# Tuning a minibinder against an AraC-type DNA-binding protein

How do you grip a surface that is oily in some places and charged in others? Nonpolar side chains gain from being buried, while charged ones give up water reluctantly and need a partner in return. This site, on an AraC-type DNA-binding protein from Burkholderiaceae, poses both problems, with aromatic and aliphatic groups lying among arginines and histidines.

The target sequence: MKIDPEEARCRAAAPSGAQQIPWLSCALRMLQSDLAAELSMADVAASVNQSVAHFFRTFRLSVGQTPHQWRLNVRIAAAQSDLRELPLCTAEIAQKYGFSDQAHFTRIFRRIVGQTPGAWRRTH

The starting binder, a helical miniprotein of 86 residues: MAKKKKKEKLSKEEVYEIIRDLREEAKEIAEDDDMLSYLEFYLLVLDELEREYGIDDDEYKKARREIKKIAKKLKKKKKKKAKKKR

This is the structural model for those sequences.
Amino acid sequence: MKIDPEEARCRAAAPSGAQQIPWLSCALRMLQSDLAAELSMADVAASVNQSVAHFFRTFRLSVGQTPHQWRLNVRIAAAQSDLRELPLCTAEIAQKYGFSDQAHFTRIFRRIVGQTPGAWRRTH
Amino acid sequence: MAKKKKKEKLSKEEVYEIIRDLREEAKEIAEDDDMLSYLEFYLLVLDELEREYGIDDDEYKKARREIKKIAKKLKKKKKKKAKKKR
């Protein structure tokens, strides 16, 4: 009897609500695996053998956010770490995390964090 | 016999919660032309809700029209940007 190692890891790494839903844990890991990549949510749902409606509903109920909202927050959290730890400019960070340009990154960052990337870096 | 599709049925209330959530998300990203693929995903969710639950009332139709309108607007905006940049 063989257990898929990938499935076992997904079960272990999930947020609290997703730990009891192995396919959701796998989806969360896929959404984090390449934050720069343009990622089709329909393809993610298919990869974990879920219909798009069940994927959307279960994700939202278990994670508390839509798949889009959650991934955007993950990108911004990673950008915050880079702003604090690396000498990259905001344009480089925007490119690193798949934002179309610096202005787009700044708008999203300010919406989620409450201040611009530059202001945040000066106070953190 | 070898069907892998989940048999869990959404309640009618859950279906309309999904529809409302899709409308709210679409409005939030309405000005971001990079988010066109997400609007296309939302239309796929709506298609499945109609197909699987027979939802074809005014609330569903309104949500579909609104999301399609936003997607069309973003597609046009993205085309303008591509022309400018060359």

All the structures here are computed, and the binding outcomes are calculated from them rather than measured. Each design mutates the template, meaning the best binder so far. Mutated positions always belong to the binder.

1. The first design puts leucine in place of Glu14, phenylalanine in place of Ser37 and phenylalanine in place of Glu48. Glu14, on the first helix, forms a salt bridge with the target's Arg57. On the second helix, Ser37 has no steady partner, while Glu48 hydrogen-bonds to the target's Ser51 and the backbone of Val52. If I had to sum up the predicted binding in two words, they'd be much worse. The model cannot place this binder reliably. Losing polar anchors may be responsible, but the three mutations can't be separated.

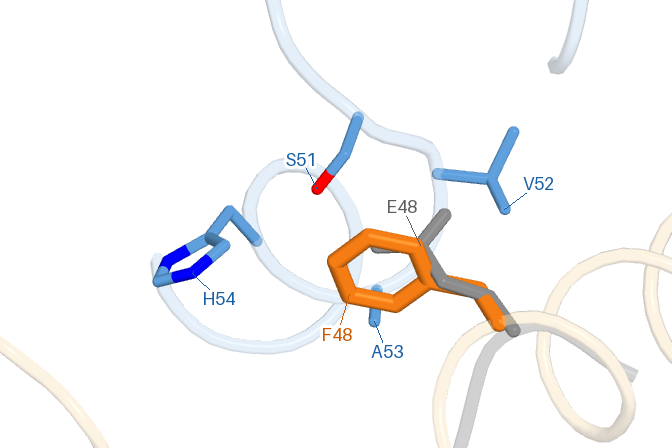
Phenylalanine in place of Glu48, laid onto the template's pose near target Ser51, Val52, Ala53 and His54, with the old side chain gray, the new one orange and the target blue. Only one of the repeated predictions is pictured each time, with dashes for its possible hydrogen bonds; the discussion ignores those that don't recur across predictions.

2. Next comes alanine in place of Val45, a second-helix residue resting on the target's Val52 and Ala53. Bottom line: poorer predicted binding. Alanine still reaches Ala53 but loses Val52, so its lone methyl group probably leaves this nonpolar patch underfilled.

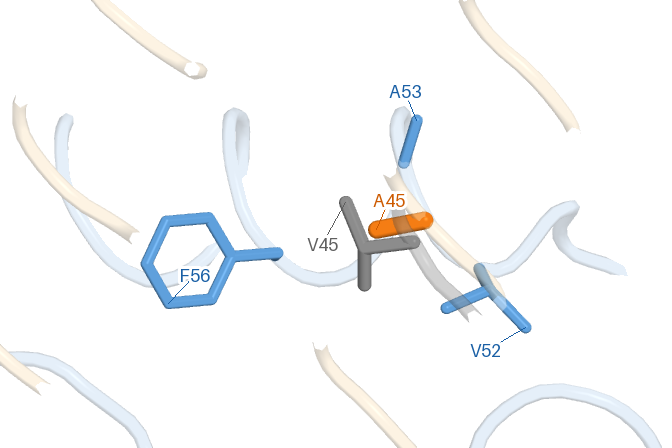
Alanine in place of Val45, with target Val52, Ala53 and Phe56.

3. This design has glycine in place of Ser37, which makes no lasting contact with the target. Predicted engagement persists about unchanged. Glycine finds no partner either, and although a few contacts shift elsewhere, the serine side chain seems to contribute little here. The starting binder remains the template.

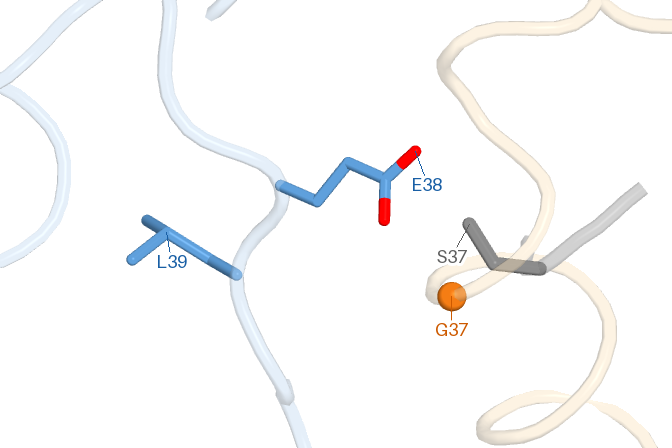
Glycine in place of Ser37, near target Glu38 and Leu39.

4. Here we have asparagine in place of Leu22, threonine in place of Glu25 and glutamine in place of Phe41. On the first helix, Leu22 leans on the target's Phe56, and Glu25 touches its Thr66 and hydrogen-bonds to Gln69. Phe41, on the second helix, nestles among the target's Met41, Ala42, Val52 and Phe56. The predicted effect on binding is strongly unfavorable, and no dependable pose emerges. Making two oily contacts polar at once is a plausible cause, though the threonine may contribute.

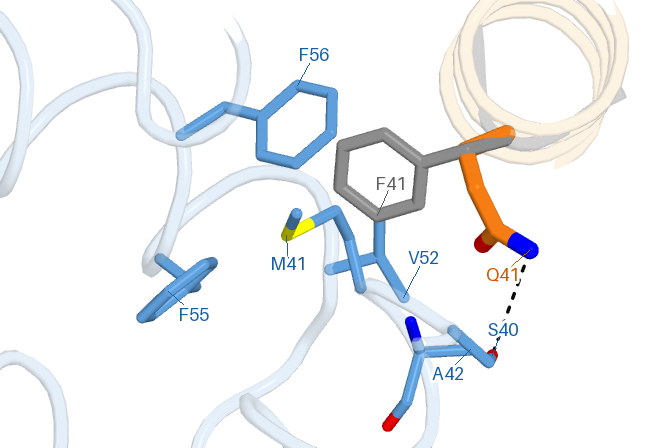
Glutamine in place of Phe41, with target Met41, Ala42, Val52, Phe55 and Phe56.

5. Now take tryptophan in place of Val45, the residue lying against the target's Val52 and Ala53. In the prediction, this binder underperforms the template by a wide margin. It has no convincing docked position, which suggests that the indole ring is too big for the space. With alanine also falling short, the spot appears to suit a side chain of about valine's size.

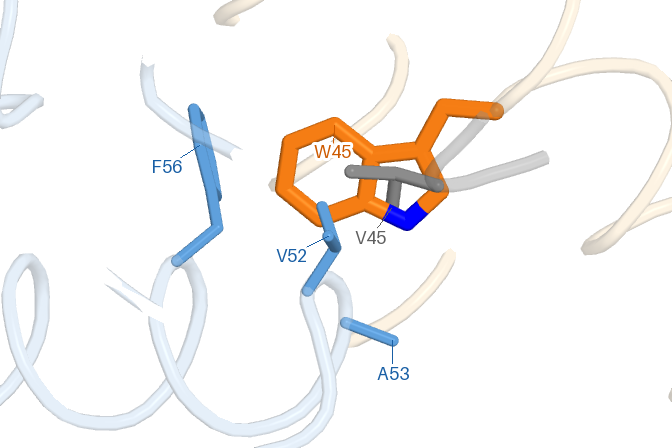
Tryptophan in place of Val45, beside target Val52, Ala53 and Phe56.

6. This design combines aspartate in place of Glu8, aspartate in place of Glu14 and glutamine in place of Phe41. Glu8, in the opening loop, touches the target's His54, Glu14 pairs with its Arg57, and Phe41 fills the nonpolar patch around its Val52. The computed effect on binding is negative. Asp8 keeps a backbone hydrogen bond to His54 but stops packing against it, and Asp14 keeps the salt bridge. Gln41 trades the oily contacts for hydrogen bonds to the target's His68 and the backbone of Leu39 and Met41. These may be poor compensation for a buried ring, although glutamine is not tested alone.

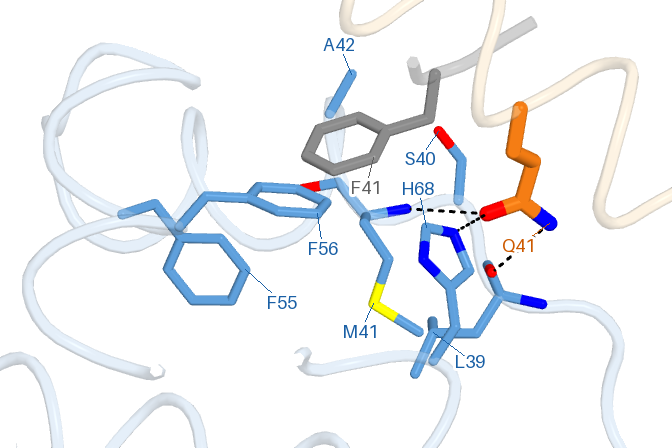
Glutamine in place of Phe41, among target Leu39, Met41, Phe56 and His68.

7. Next is histidine in place of Lys6, an opening-loop residue with no regular target contact. In a word, I'd call the predicted effect neutral. Histidine makes no stable contact either, so the interface probably asks little of this position.

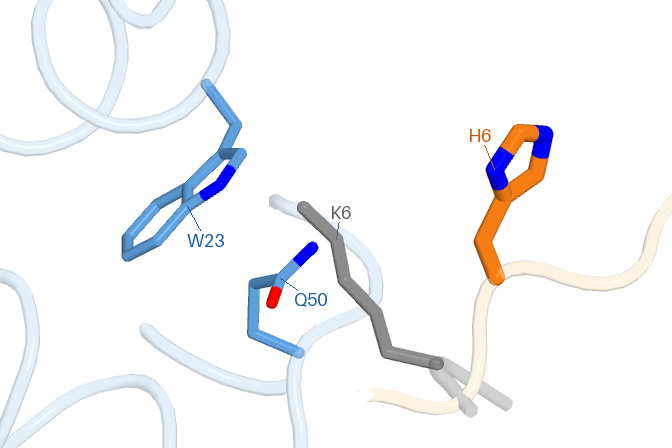
Histidine in place of Lys6, with target Trp23 and Gln50.

8. Further along that loop comes leucine in place of Glu8, which lies against the target's His54 and hydrogen-bonds to it through the backbone. Bottom line: predicted binding is essentially unaffected. Leucine keeps the packing without the hydrogen bond, suggesting that neither this bond nor the charge is essential.

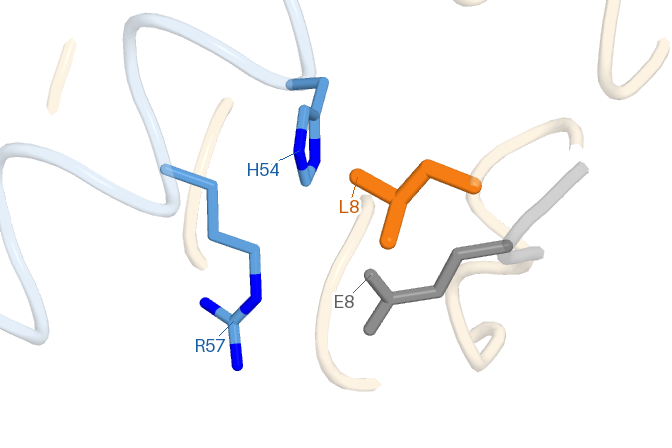
Leucine in place of Glu8, near target His54 and Arg57.

9. This design puts tyrosine in place of Asp32, which ends the first helix and forms a salt bridge with the target's Arg107. Predicted engagement intensifies, and this becomes the template. Tyr32 lies against the target's His68, Leu72 and Ile108 and hydrogen-bonds to Arg111, while the binder's Glu31 and Asp33 gain backbone hydrogen bonds to the target's His104. A ring with a polar tip plausibly suits a nonpolar surface edged by arginine.

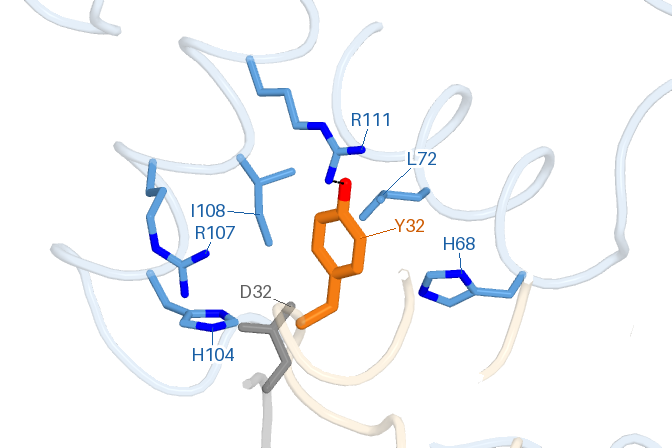
Tyrosine in place of Asp32, with target His68, Leu72, His104, Ile108 and Arg111.

10. With Tyr32 carried forward, we get glycine in place of Lys7, methionine in place of Asp21 and alanine in place of Val45. Lys7 has no steady contact. Asp21, on the first helix, touches the target's Phe56 and pairs with Arg60, and Val45 covers the target's Val52 and Ala53. The predicted effect is heavily unfavorable. Gly7 remains unengaged, Met21 keeps the packing but loses the salt bridge, and Ala45 reaches only Val52. Alanine has already cost something alone, and the missing charge may add to that.

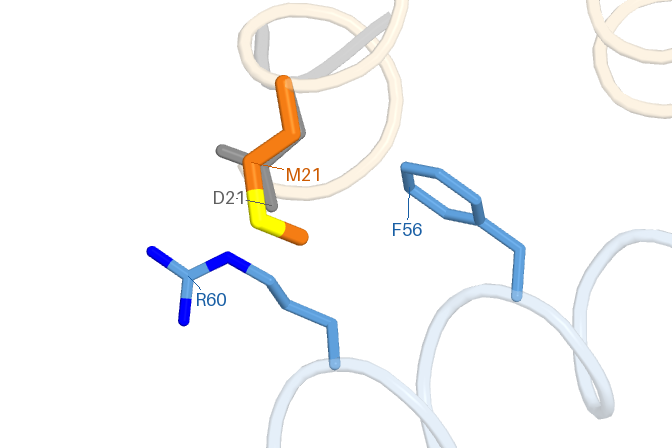
Methionine in place of Asp21, beside target Phe56 and Arg60.

11. Here there is methionine in place of Glu31, phenylalanine in place of Tyr38 and glutamate in place of Leu44. Glu31 pairs with the target's Arg107 and makes backbone hydrogen bonds to it and His104. On the second helix, Tyr38 rests on the target's Met41 and His68, while Leu44 only grazes its Ala42 and Val52. The binder is predicted to perform like the template, which stays. Met31 gives up the polar contacts, Phe38 adds the target's Pro67 and Arg71, and Glu44 remains marginal. Gains and losses may cancel, or each mutation may matter little.

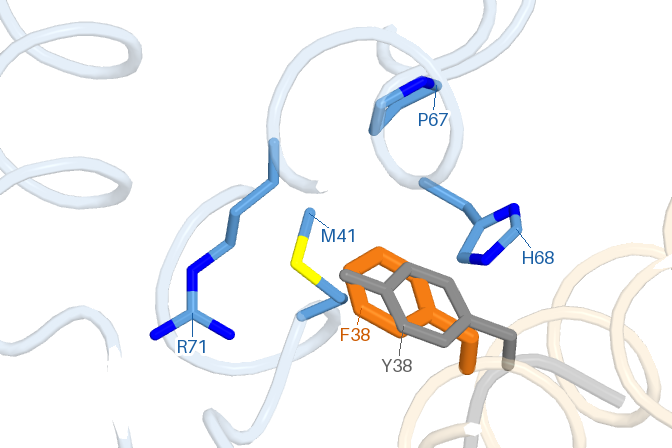
Phenylalanine in place of Tyr38, with target Met41, Pro67, His68 and Arg71.

12. Next comes glutamine in place of Glu14, the salt-bridge partner of the target's Arg57. The modelled effect on binding is neutral. Glutamine still lies along the arginine without the charge pairing, so this bridge appears dispensable, perhaps because water competes for it.

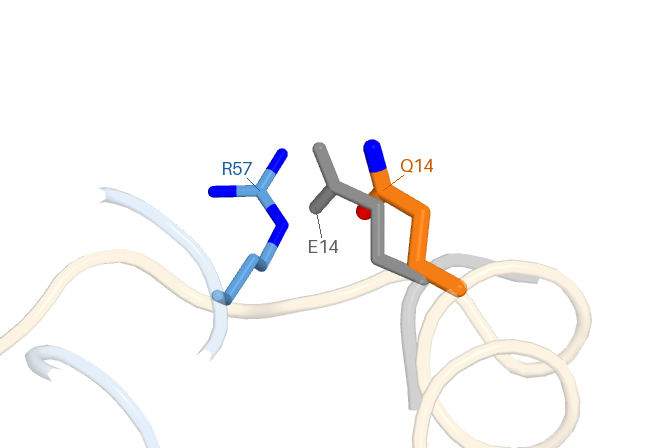
Glutamine in place of Glu14, beside target Arg57.

13. This design has glutamine in place of Asp34, in the loop joining the first two helices. The aspartate pairs with the target's Arg75 but also sits near the like charge of its Glu38. My two-word summary of the prediction: far worse. Gln34 holds no lasting contact, and the binder's Tyr42 slips off the target's Phe56. The salt bridge probably steadies the loop, and seems worth more than relief from the repulsion.

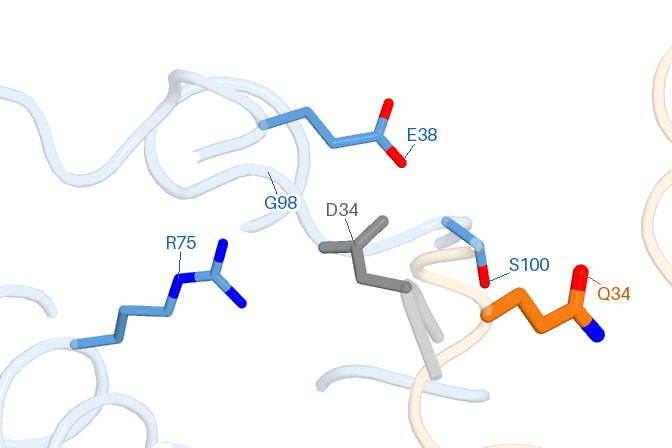
Glutamine in place of Asp34, near target Glu38, Arg75 and Ser100.

14. Now come leucine in place of Lys4, serine in place of Glu25 and aspartate in place of Tyr32, restoring the original residue there. Lys4 has no steady partner, Glu25 hydrogen-bonds to the target's Thr66, His68 and Gln69, and Tyr32 spans its His68, Leu72, Ile108 and Arg111. Bottom line: improved predicted binding, and all three mutations pass into the new template.

Leu4 stays unengaged, and Ser25 only brushes the target. Asp32 now sits differently than at the start, touching the target's Leu72 and Ile108, hydrogen-bonding to His68 and, through the backbone, His104, and pairing with Arg111. The binder's Asp34 also reaches the target's His68. The smaller serine may let this region settle closer, which would explain why aspartate now does well where tyrosine once beat it, but no design isolates that effect.

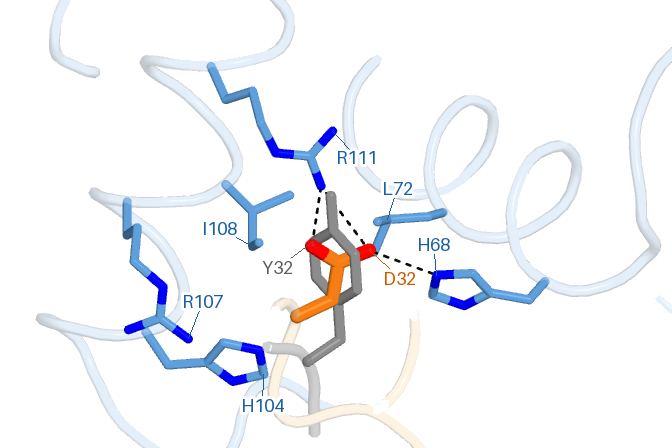
Aspartate in place of Tyr32, with target His68, Leu72, His104, Ile108 and Arg111.

15. Next is methionine in place of Tyr42, a second-helix residue that leans on the target's Phe56. Predicted engagement wanes sharply. Methionine makes no consistent contact, and the binder's Asp32 loses its hold on the target's His68 and Leu72. The rigid ring likely helps seat the binder in a way a flexible chain cannot.

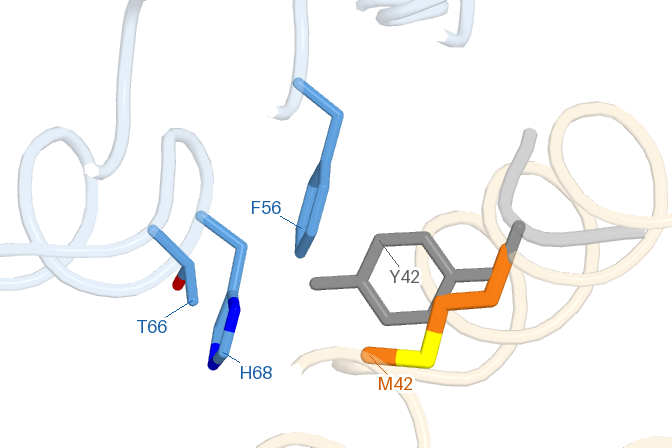
Methionine in place of Tyr42, near target Phe56, Thr66 and His68.

16. This design brings phenylalanine in place of Leu22, tryptophan in place of Tyr38 and phenylalanine in place of Leu49. Leu22 touches the target's Phe56, Tyr38 covers its Met41, Pro67 and His68, and Leu49 just skims its Ala53. The computed effect is strongly unfavorable. Phe22 and Trp38 keep the old partners, Trp38 adds the target's Arg71, and Phe49 grazes its Phe56. However, the whole pose shifts, and the binder's Ile18 and Asp21 come off the target's Arg57 and Phe56, respectively. The combined bulk may be too much, though no single ring can be blamed.

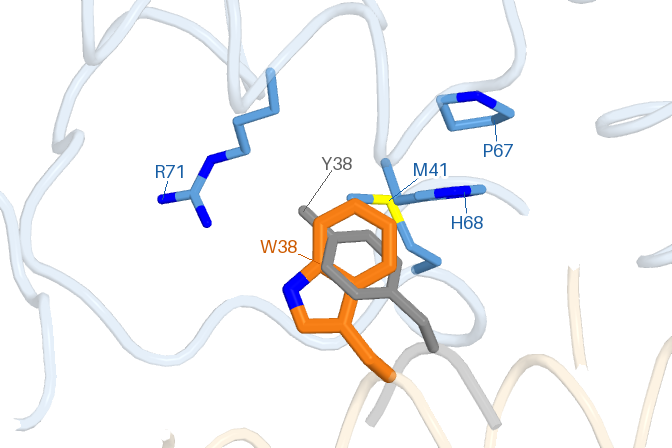
Tryptophan in place of Tyr38, with target Met41, Pro67, His68 and Arg71.

17. Methionine in place of Asp21 now appears alone, at the position that touches the target's Phe56 and pairs with Arg60. The binder is predicted to underperform the template. Methionine lies against both residues but forms no salt bridge, and the binder's Asp32 and Asp34 lose their hydrogen bonds to the target's His68. Nonpolar contact evidently makes a poor substitute for this charge pair.

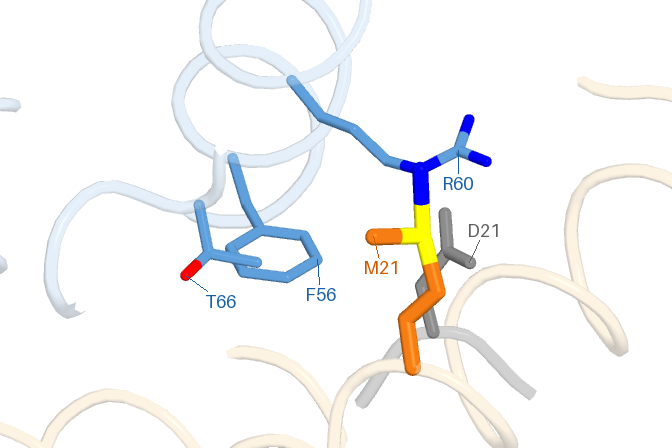
Methionine in place of Asp21, with target Phe56, Arg60 and Thr66.

18. Here we have arginine in place of Lys85, which sits at the end of the third helix and only glances off the target's Ser100. The predicted effect on binding is neutral. Arginine keeps the charge and finds no steady partner, as might be expected at the fringe of the interface.

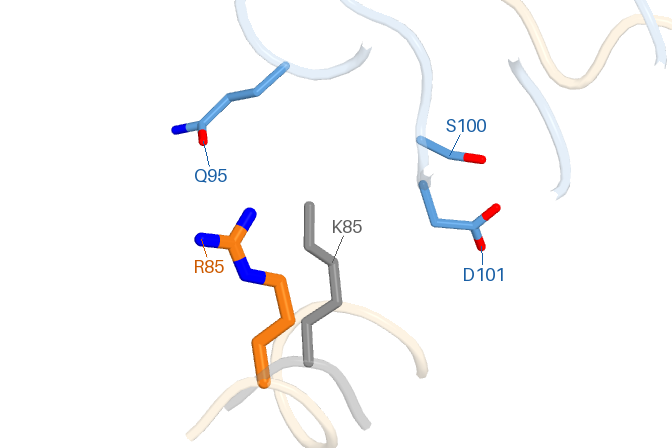
Arginine in place of Lys85, near target Gln95, Ser100 and Asp101.

19. This design puts methionine in place of Phe41, whose ring contacts the target's Met41, Ala42, Val52, Phe55 and Phe56. If I had to sum up the expected binding, I'd say much worse. The model finds no trustworthy pose. Since both glutamine-containing designs also fell short, the patch seems to need the shape of an aromatic ring as well as its oiliness.

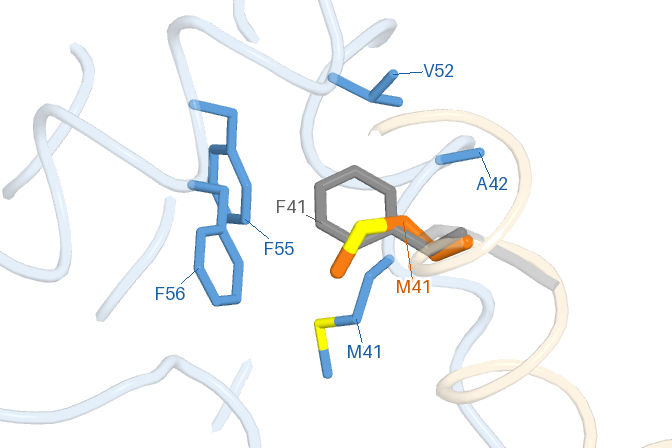
Methionine in place of Phe41, among target Met41, Ala42, Val52, Phe55 and Phe56.

The best binder overall is design 14, which has a confidently modelled interface and far better predicted binding than the start. Because position 32 returns to aspartate, it differs only by leucine in place of Lys4 and serine in place of Glu25.

Its sequence: MAKLKKKEKLSKEEVYEIIRDLRESAKEIAEDDDMLSYLEFYLLVLDELEREYGIDDDEYKKARREIKKIAKKLKKKKKKKAKKKR

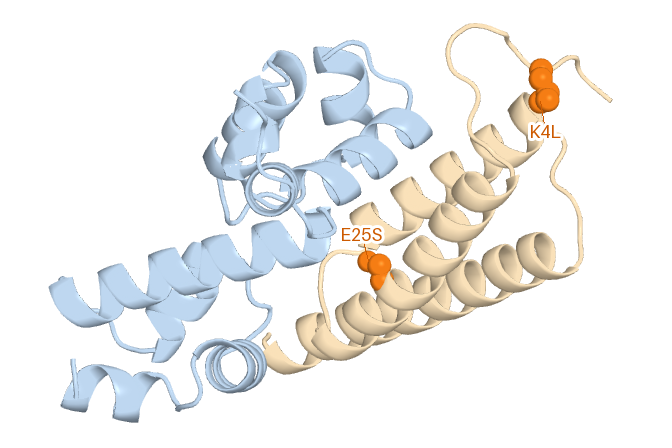
The final complex, with the target pale blue, the binder pale orange and side chains that differ from the start shown as orange spheres.

What does this target want? The predictions favor a closely fitted nonpolar center: the binder's Phe41 in the patch formed by the target's Met41, Ala42, Val52, Phe55 and Phe56, the binder's Tyr42 against that same Phe56, and its Val45 over the target's Val52 and Ala53. The binder's Ile18, Leu22 and Tyr38 extend this packing, and Glu48 adds hydrogen bonds, though none of these is tested alone.

Around that center, the predictions favor aspartates at binder positions 21 and 34, facing the target's Arg60 and Arg75. Position 32 does best reaching the target's Leu72, Ile108 and Arg111, either as tyrosine or as aspartate accompanied by Ser25 and Leu4. Binder positions 6, 8, 14, 37 and 85 tolerate the single substitutions tried. The changes to avoid, by these predictions, are replacing the rings at 41 or 42 with flexible chains, shrinking or greatly enlarging Val45, enlarging several interface residues at once, and removing the charge from Asp21 or Asp34.